Fitting a nanobody to a Pseudomonas DUF7693 protein

How does a binder grip a surface that mixes aromatic rings, acidic side chains and exposed backbone? Rings invite nonpolar contact, while carboxylates and peptide groups need polar partners to replace the water they lose. This site on a Pseudomonas DUF7693 domain-containing protein presents all three. All structures and binding outcomes here are computed rather than measured.

Target: MAAHSSQVGSVSENTAAELSAREVCQVLREVTFERRMMTKESQASWDEIYAGYFVVSVEGWRISIYNDCDTLDYCEECISSDGRRWSFDSGDRFGTDPIALLSTWQHQTLERLLKAL

Starting nanobody: EVQLVESGGRLVRTGGSLRLSCAASGRSLSDLPNGWFRQAPGKEREVVAAISRRKGSTWHADFVKGRFTISRDNAKNTVYLQMNSLKPEDTAVYYCAAGEVISAGGDADYWGQGTQVTVSS

Co-folded model of the target and the binder:
């Protein structure tokens, strides 16, 4: 029997394997509070990418973040340390994006940290 | 796969203007970042301008700022480079590029064959 909550949801191939935007946002918040370490996986620095995604690692999580001409825009994809996935195209109708869930201070802080990698 | 074809390069006088076009097939340019690069003889290829997917945010190198403008027409699947106040230093082969990333290292996935721009006194 496929496990799902009492809320009506789509049946997926592995319902336990999907990440929520909220979970990704929480990891990013912890980076902004310096509770988790973020390292660069992309070869280019943030300032060398004029458009496109930038990949970071946060303690085993792999997070692809879109650089919109030097501006922190949205989260393209995230893979948790235990292999669960979230991607931008899987957001709800209202476009839930982990970056959009950050406070203004958290967004600015994350952008500064990305630029420093 | 994406194919990119540049056009519009020619000889122009110092102070002149020129518009380069890059027509794409195989995939929508609005689905990836696009850019213009240039390479003068004996020099490394350098990024001139970039345009982001969807939103169309733009970036321009300092050496062309205020003179060149990148734009995209999604209906024609074409990216443009409007070049004003041309200088002899702008003489180069100009390349259209597209890919998941447009960066200083030239990491774009798809490249056109290039179009020659020559600026004379």
């Amino acid at each position: 029997m496929a496990a799902h909550s009492s809320q009506v949801g789509s049946v997926s191939e592995n319902t336990a394997a999907e990440l929520s935007a909220r979970e990704v946002c929480q990891v990013l918040r912890e980076v902004t509070f310096e509770r988790r370490m973020m390292t660069k996986e992309s070869q280019a620095s943030w300032d060398e990418i004029y458009a496109g995604y930038f990949v970071v690692s946060v303690e085993g999580w792999r997070i692809s973040i879109y650089n919109d001409c030097d501006t922190l825009d949205y989260c393209e994809e995230c893979i948790s340390s235990d292999g669960r996935r979230w991607s931008f195209d899987s957001g709800d109708r209202f476009g839930t994006d982990p970056i959009a869930l950050l406070s203004t201070w958290q967004h600015q802080t994350l952008e500064r940290l990305l630029k420093a990698l | 796969e994406v194919q990119l074809v540049e056009s519009g390069g020619r000889l122009v006088r110092t102070g002149g203007s020129l518009r380069l076009s890059c027509a794409a097939s195989g995939r929508s340019l609005s689905d990836l970042p696009n850019g213009w690069f240039r390479q003068a003889p004996g020099k490394e290829r350098e990024v001139v301008a970039a345009i982001s997917r969807r939103k169309g945010s733009t970036w321009h190198a300092d050496f062309v700022k205020g003179r060149f403008t990148i734009s995209r027409d999604n209906a024609k699947n074409t990216v443009y480079l409007q070049m004003n106040s041309l200088k002899p230093e702008d003489t180069a082969v100009y390349y259209c590029a597209a890919g998941e990333v447009i960066s200083a290292g030239g990491d774009a996935d798809y490249w056109g064959q290039g179009t020659q721009v020559t600026v004379s006194s």

Numbering runs sequentially along each chain, not by an antibody scheme. Every mutation is in the binder, and each mutant is compared with the reference, the best design so far.

P33Y replaces a CDR1 proline resting against target A51. What is your call: keep, cut, or indifferent?

Result: Cut; predicted binding worsens. The mutant cannot be placed reliably, so crowding by the large ring is only a guess.

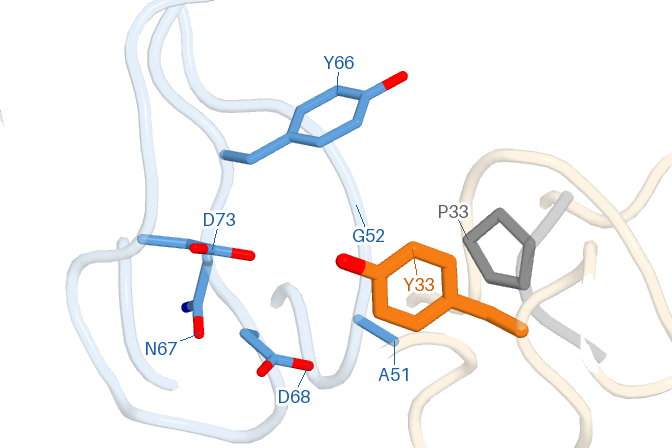
P33Y near target A51, G52 and Y66, with the old side chain gray, the new one orange and target residues blue. The close-ups each come from a single predicted structure, whose polar contacts are dashed; the discussion ignores those that don't recur across predictions.

Binder S52, in CDR2, hydrogen-bonds to target D68. Does S52Y weaken predicted binding?

Result: Yes, severely. No trustworthy arrangement emerges. Tyrosine also has a hydroxyl, but probably holds it too far out to stand in for serine.

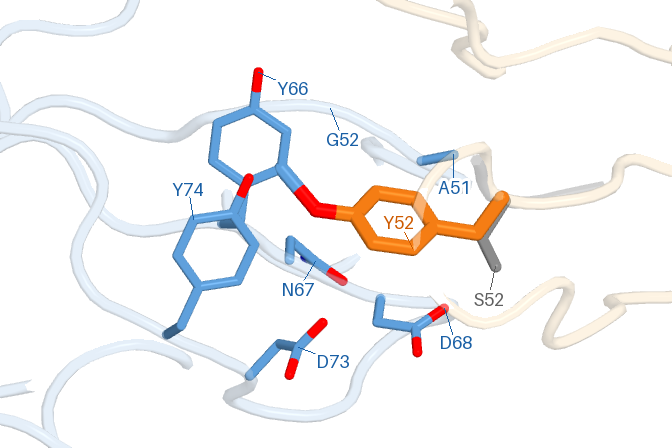
S52Y with target A51, Y66 and D68.

Binder R53 forms a salt bridge with target E76, a hydrogen bond to Y74 and a backbone hydrogen bond to Y66. Assess whether R53Y damages modelled binding.

Result: It doesn't; predicted binding is stable, and arginine stays. The tyrosine retains both hydrogen bonds and leans on target Y66. Binder R54 gains a salt bridge to target D73, while binder A104 loses its packing against target E48. The gains may offset the missing E76 bridge.

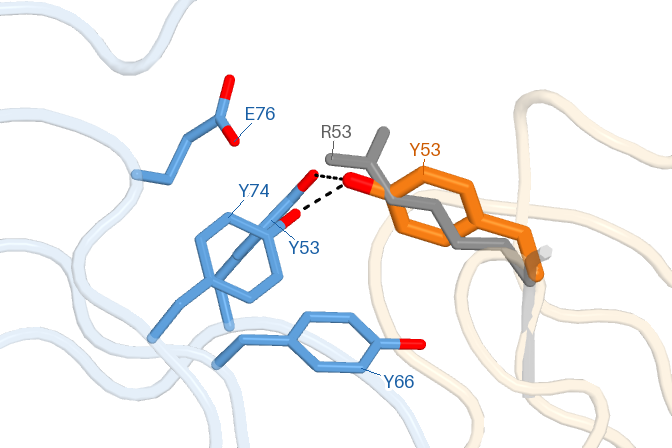
R53Y among target Y53, Y66, Y74 and E76.

Binder I51, in CDR2, only grazes target A51. Is predicted binding better after I51V, or not?

Result: Not. It is computed to be worse, and the complex is uncertain. So slight a contact does not explain the loss.

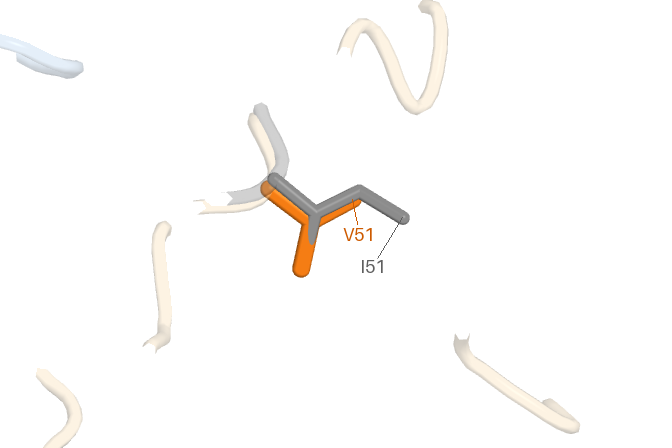
I51V, with no target residue near enough to draw.

Binder V101, in CDR3, lies against target I49. Would you expect V101I to hold the target more firmly than the reference does?

Result: No, less firmly in the prediction. The new contacts cannot be read with confidence, though the extra carbon may fit poorly.

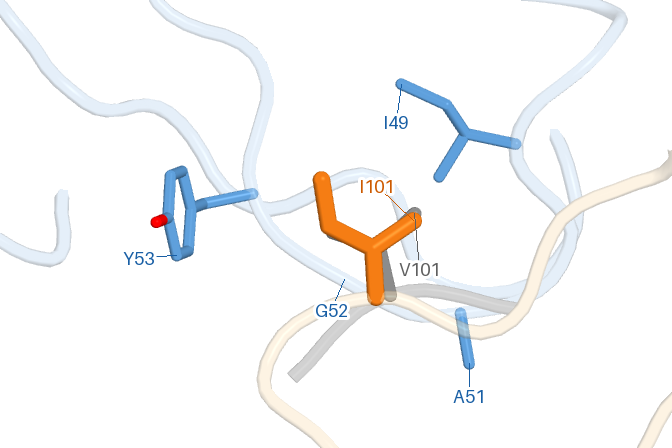
V101I beside target I49, A51, G52 and Y53.

R53L removes the arginine linked to target Y66, Y74 and E76. Claim: mutant and reference are predicted to bind about equally. True or false?

Result: True, and the reference stands. Leucine keeps the backbone bond and nestles against target Y53 and Y66. Binder P33 now touches target G52 and binder E100 pairs backbones with target Y53, though binder A104 again loses packing. The E76 salt bridge appears replaceable.

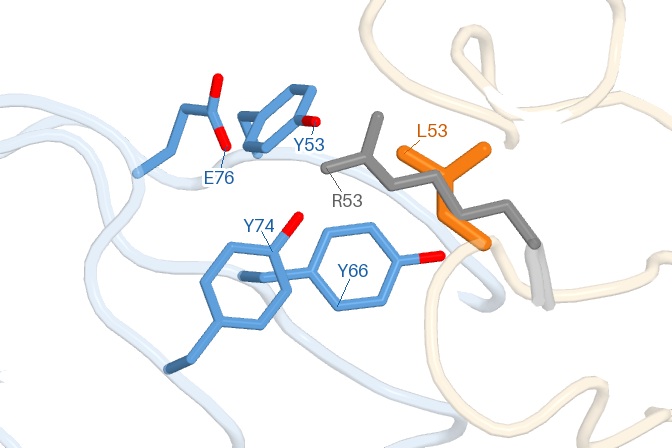
R53L with target Y53, Y66, Y74 and E76.

R53N puts a short amide where that arginine engages target Y66, Y74 and E76. Keep, cut, or indifferent?

Result: Keep; predicted binding improves, and this mutant becomes the reference. Asparagine hydrogen-bonds to target Y53 and Y66, lying against the latter and retaining the backbone bond. Binder P33 gains contact with target Y66, and binder K55 with target D73. Binder E100 and A104 change as they do with leucine, so the amide's bonds to the tyrosines are a likelier source of the gain.

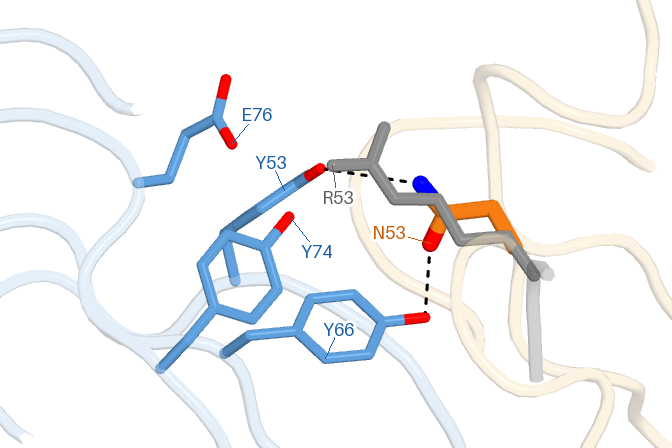
R53N amid target Y53, Y66, Y74 and E76.

Binder S103, in CDR3, touches target I49. Does S103F weaken modelled binding?

Result: Yes, greatly, and no dependable structure is available. The residues on either side bond to the target's backbone, a pairing that a bulky ring might disturb.

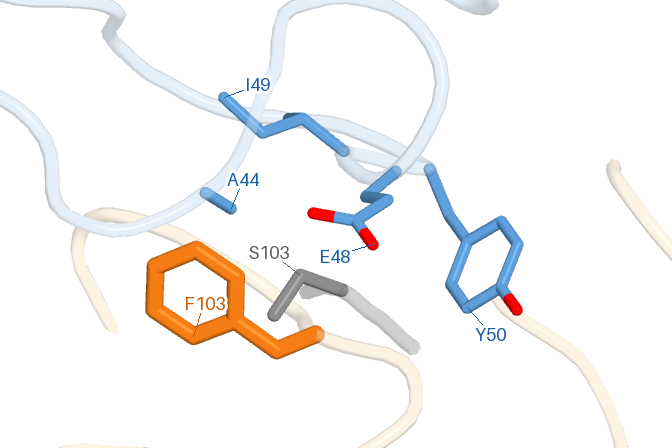
S103F near target A44, E48, I49 and Y50.

In the current reference, binder R54 forms a salt bridge with target D73 and lies along Y74. Assess whether R54F damages predicted binding.

Result: It does; computed binding suffers. The ring meets target Y74, F88 and S90 but cannot pair with D73. Binder N53 trades a hydrogen bond to target Y66 for one to Y74, and binder S103 leaves target I49. The added packing apparently fails to repay these losses.

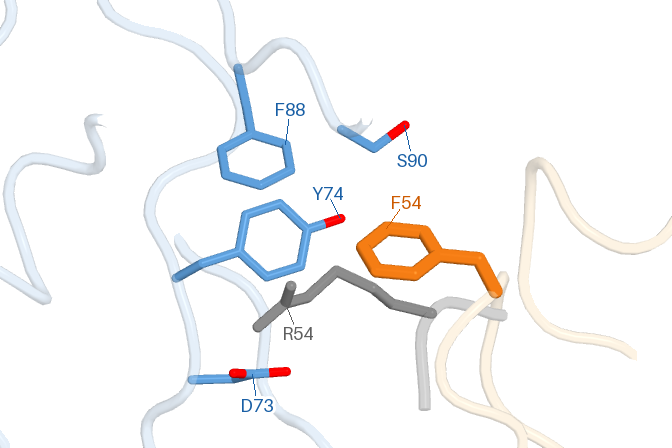
R54F with target D73, Y74, F88 and S90.

R54L replaces the same arginine, partner of target D73 and Y74. Is modelled binding better, or not?

Result: Not. It is predicted to be worse. Leucine loses both contacts and merely brushes target R93. Both nonpolar replacements suggest that arginine's charge or reach is useful.

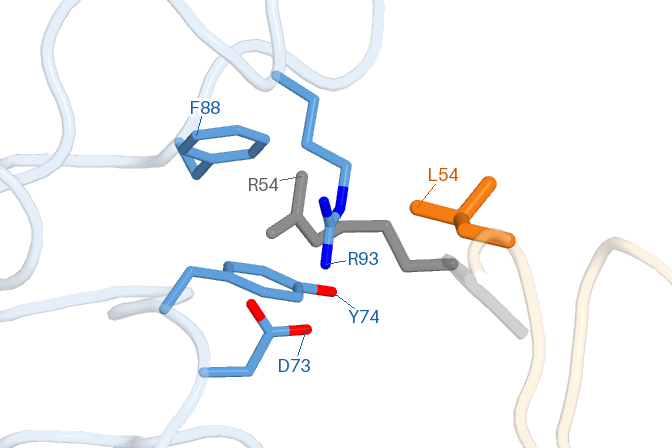
R54L with target D73, Y74, F88 and R93.

Binder P33 now sits against target A51 and Y66. Do you expect P33A to leave the target more firmly bound?

Result: Yes, more firmly by prediction, and P33A joins R53N in the reference. Alanine touches only target A51, while binder V101 gains contact with target G52. Given the tyrosine result, a small residue here may let the surfaces settle together.

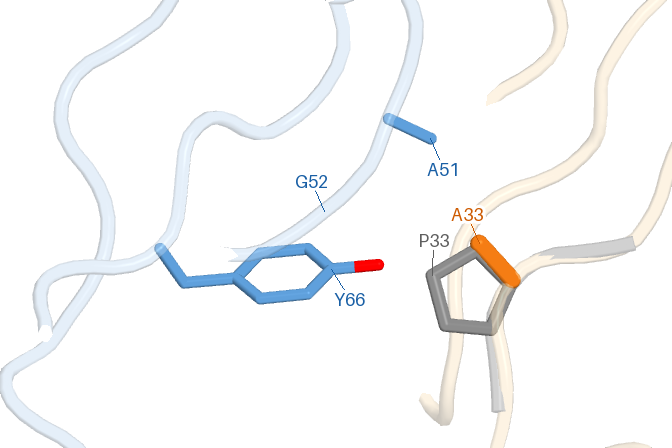
P33A beside target A51, G52 and Y66.

W59M replaces a CDR2 tryptophan currently resting on target Y50. Claim: mutant and reference have about equal predicted binding. True or false?

Result: False; the mutant is predicted to bind better, and W59M is carried forward. Methionine reaches target Y50 and C69, while binder A50 replaces binder A104 against target Y50. A flexible chain probably follows this surface better than a rigid ring.

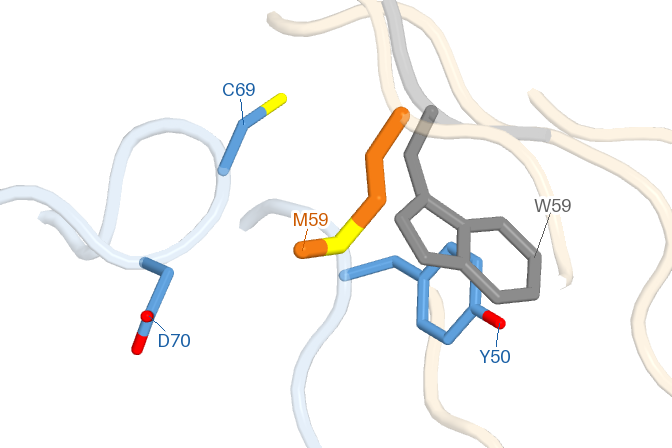
W59M near target Y50, C69 and D70.

Binder I102, in CDR3, pairs its backbone with that of target Y50 and A51. Make a call on I102M: keep, cut, or indifferent?

Result: Cut; predicted binding worsens sharply. The backbone bonds survive, and methionine gains contact with target Y50 as binder A50 loses it. This hardly explains so large a drop, although isoleucine's branching may help hold the backbone extended.

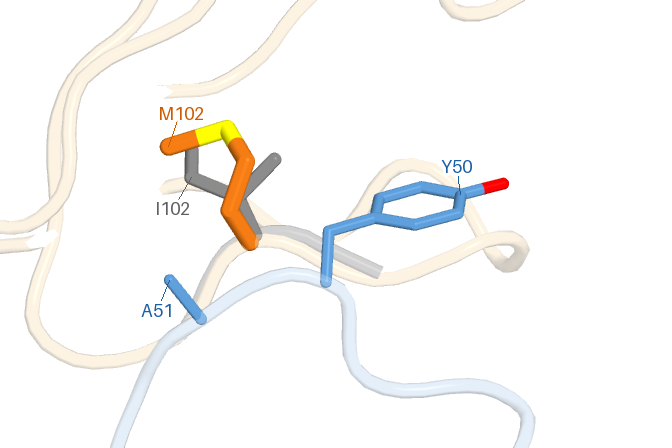
I102M alongside target Y50 and A51.

Binder S52 now touches target Y66 as well as bonding to D68. Does S52R weaken predicted binding?

Result: Yes, by a wide margin, with no credible placement on the target. Arginine could complement the acid in principle, but like tyrosine it is probably too large.

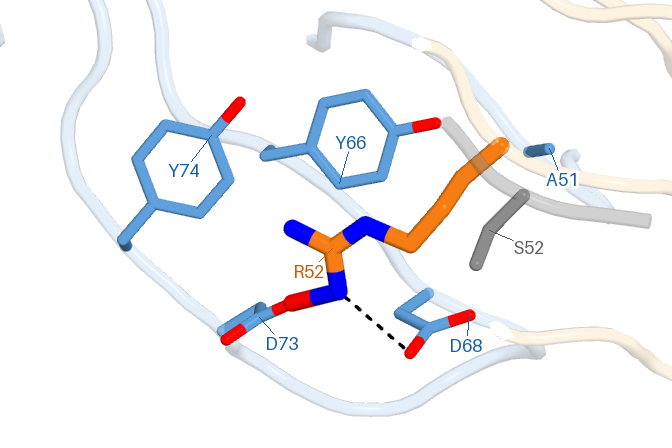
S52R among target Y66, D68, D73 and Y74.

S52A removes the hydroxyl from that serine, which contacts target Y66 and D68. Assess whether this damages modelled binding.

Result: It does; predicted binding suffers badly. Alanine still touches target Y66 but loses the D68 hydrogen bond. A new hydrogen bond from binder R54 to target Y74 and a salt bridge from binder K55 to target D68 do not compensate. The position seems to need the hydroxyl as well as small size.

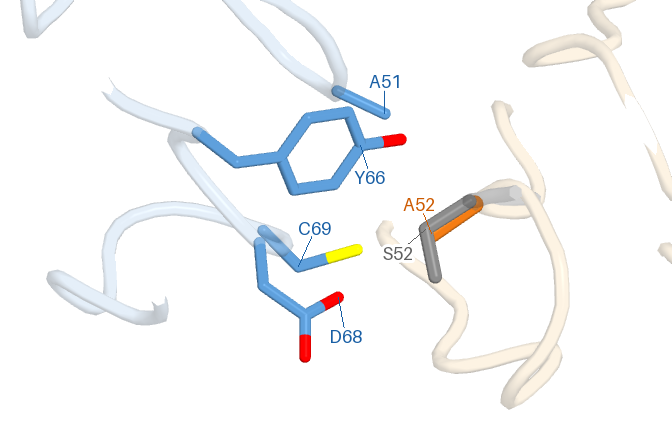
S52A with target A51, Y66, D68 and C69.

Binder E100, in CDR3, lies against target Y53 and pairs backbones with it. Is predicted binding better after E100D, or not?

Result: Not better; it is computed to be about unchanged, and glutamate stays. Aspartate preserves both contacts, which suggests that they depend little on the acid's length.

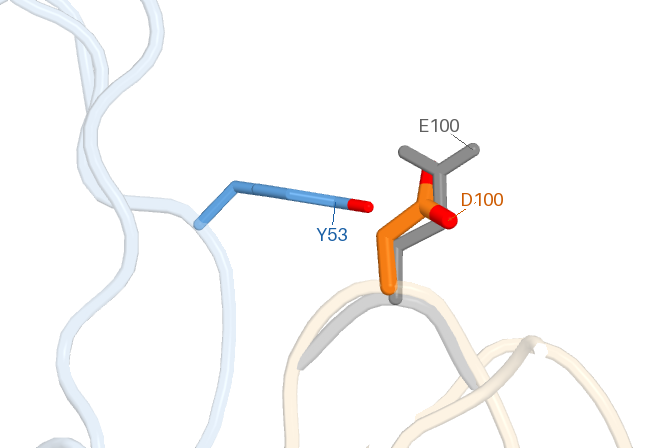
E100D beside target Y53.

Binder M59 spans target Y50 and C69. Would you expect M59F to grip more firmly than the reference?

Result: No, far less firmly in the prediction. Phenylalanine keeps target Y50 but loses C69, and binder A104 returns to target Y50. This echoes the pattern before W59M and supports the inference that rigid rings fit less well.

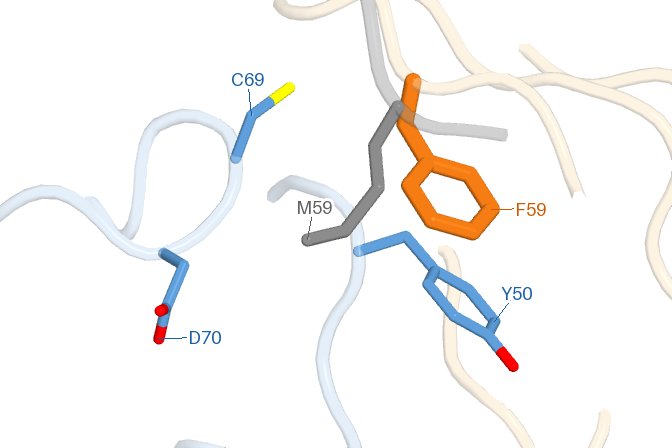
M59F near target Y50, C69 and D70.

The best design is P33A/R53N/W59M. It is predicted to bind far better than the start, and its interface is modelled with confidence.

Final sequence: EVQLVESGGRLVRTGGSLRLSCAASGRSLSDLANGWFRQAPGKEREVVAAISNRKGSTMHADFVKGRFTISRDNAKNTVYLQMNSLKPEDTAVYYCAAGEVISAGGDADYWGQGTQVTVSS

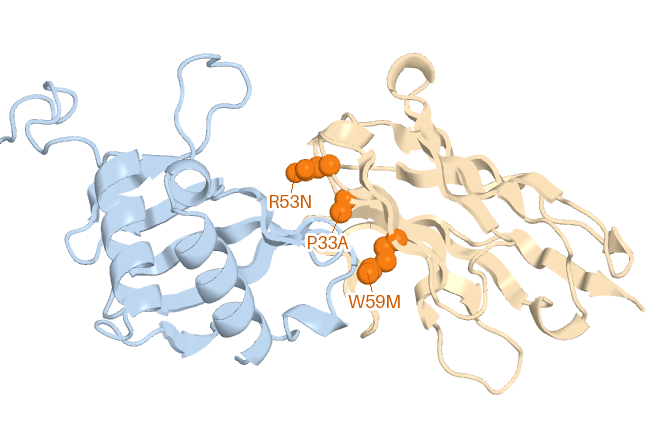
The final complex, with the target pale blue, the binder pale orange and side chains that differ from the start as orange spheres.

What, then, does this target want? In CDR2, the predictions favor short polar side chains: serine at 52 for target D68, and asparagine at 53 for target Y53, Y66 and Y74. They prefer arginine at 54, which ends up against target Y74 and F88, and flexible methionine at 59 across target Y50 and C69. Binder K55 and S57 also bond to target D73 and D68 respectively, though neither is varied here. In CDR1, a small alanine at 33 suits target A51.

In CDR3, the predictions favor preserving the backbone pairing of binder 100, 102 and 104 with target Y53, A51, Y50 and E48, with either acid at 100, valine at 101, isoleucine at 102 and serine at 103. They argue against aromatic rings at binder 33, 52, 59 and 103, nonpolar replacements at 54, shortening I51, and giving up the serine at 52.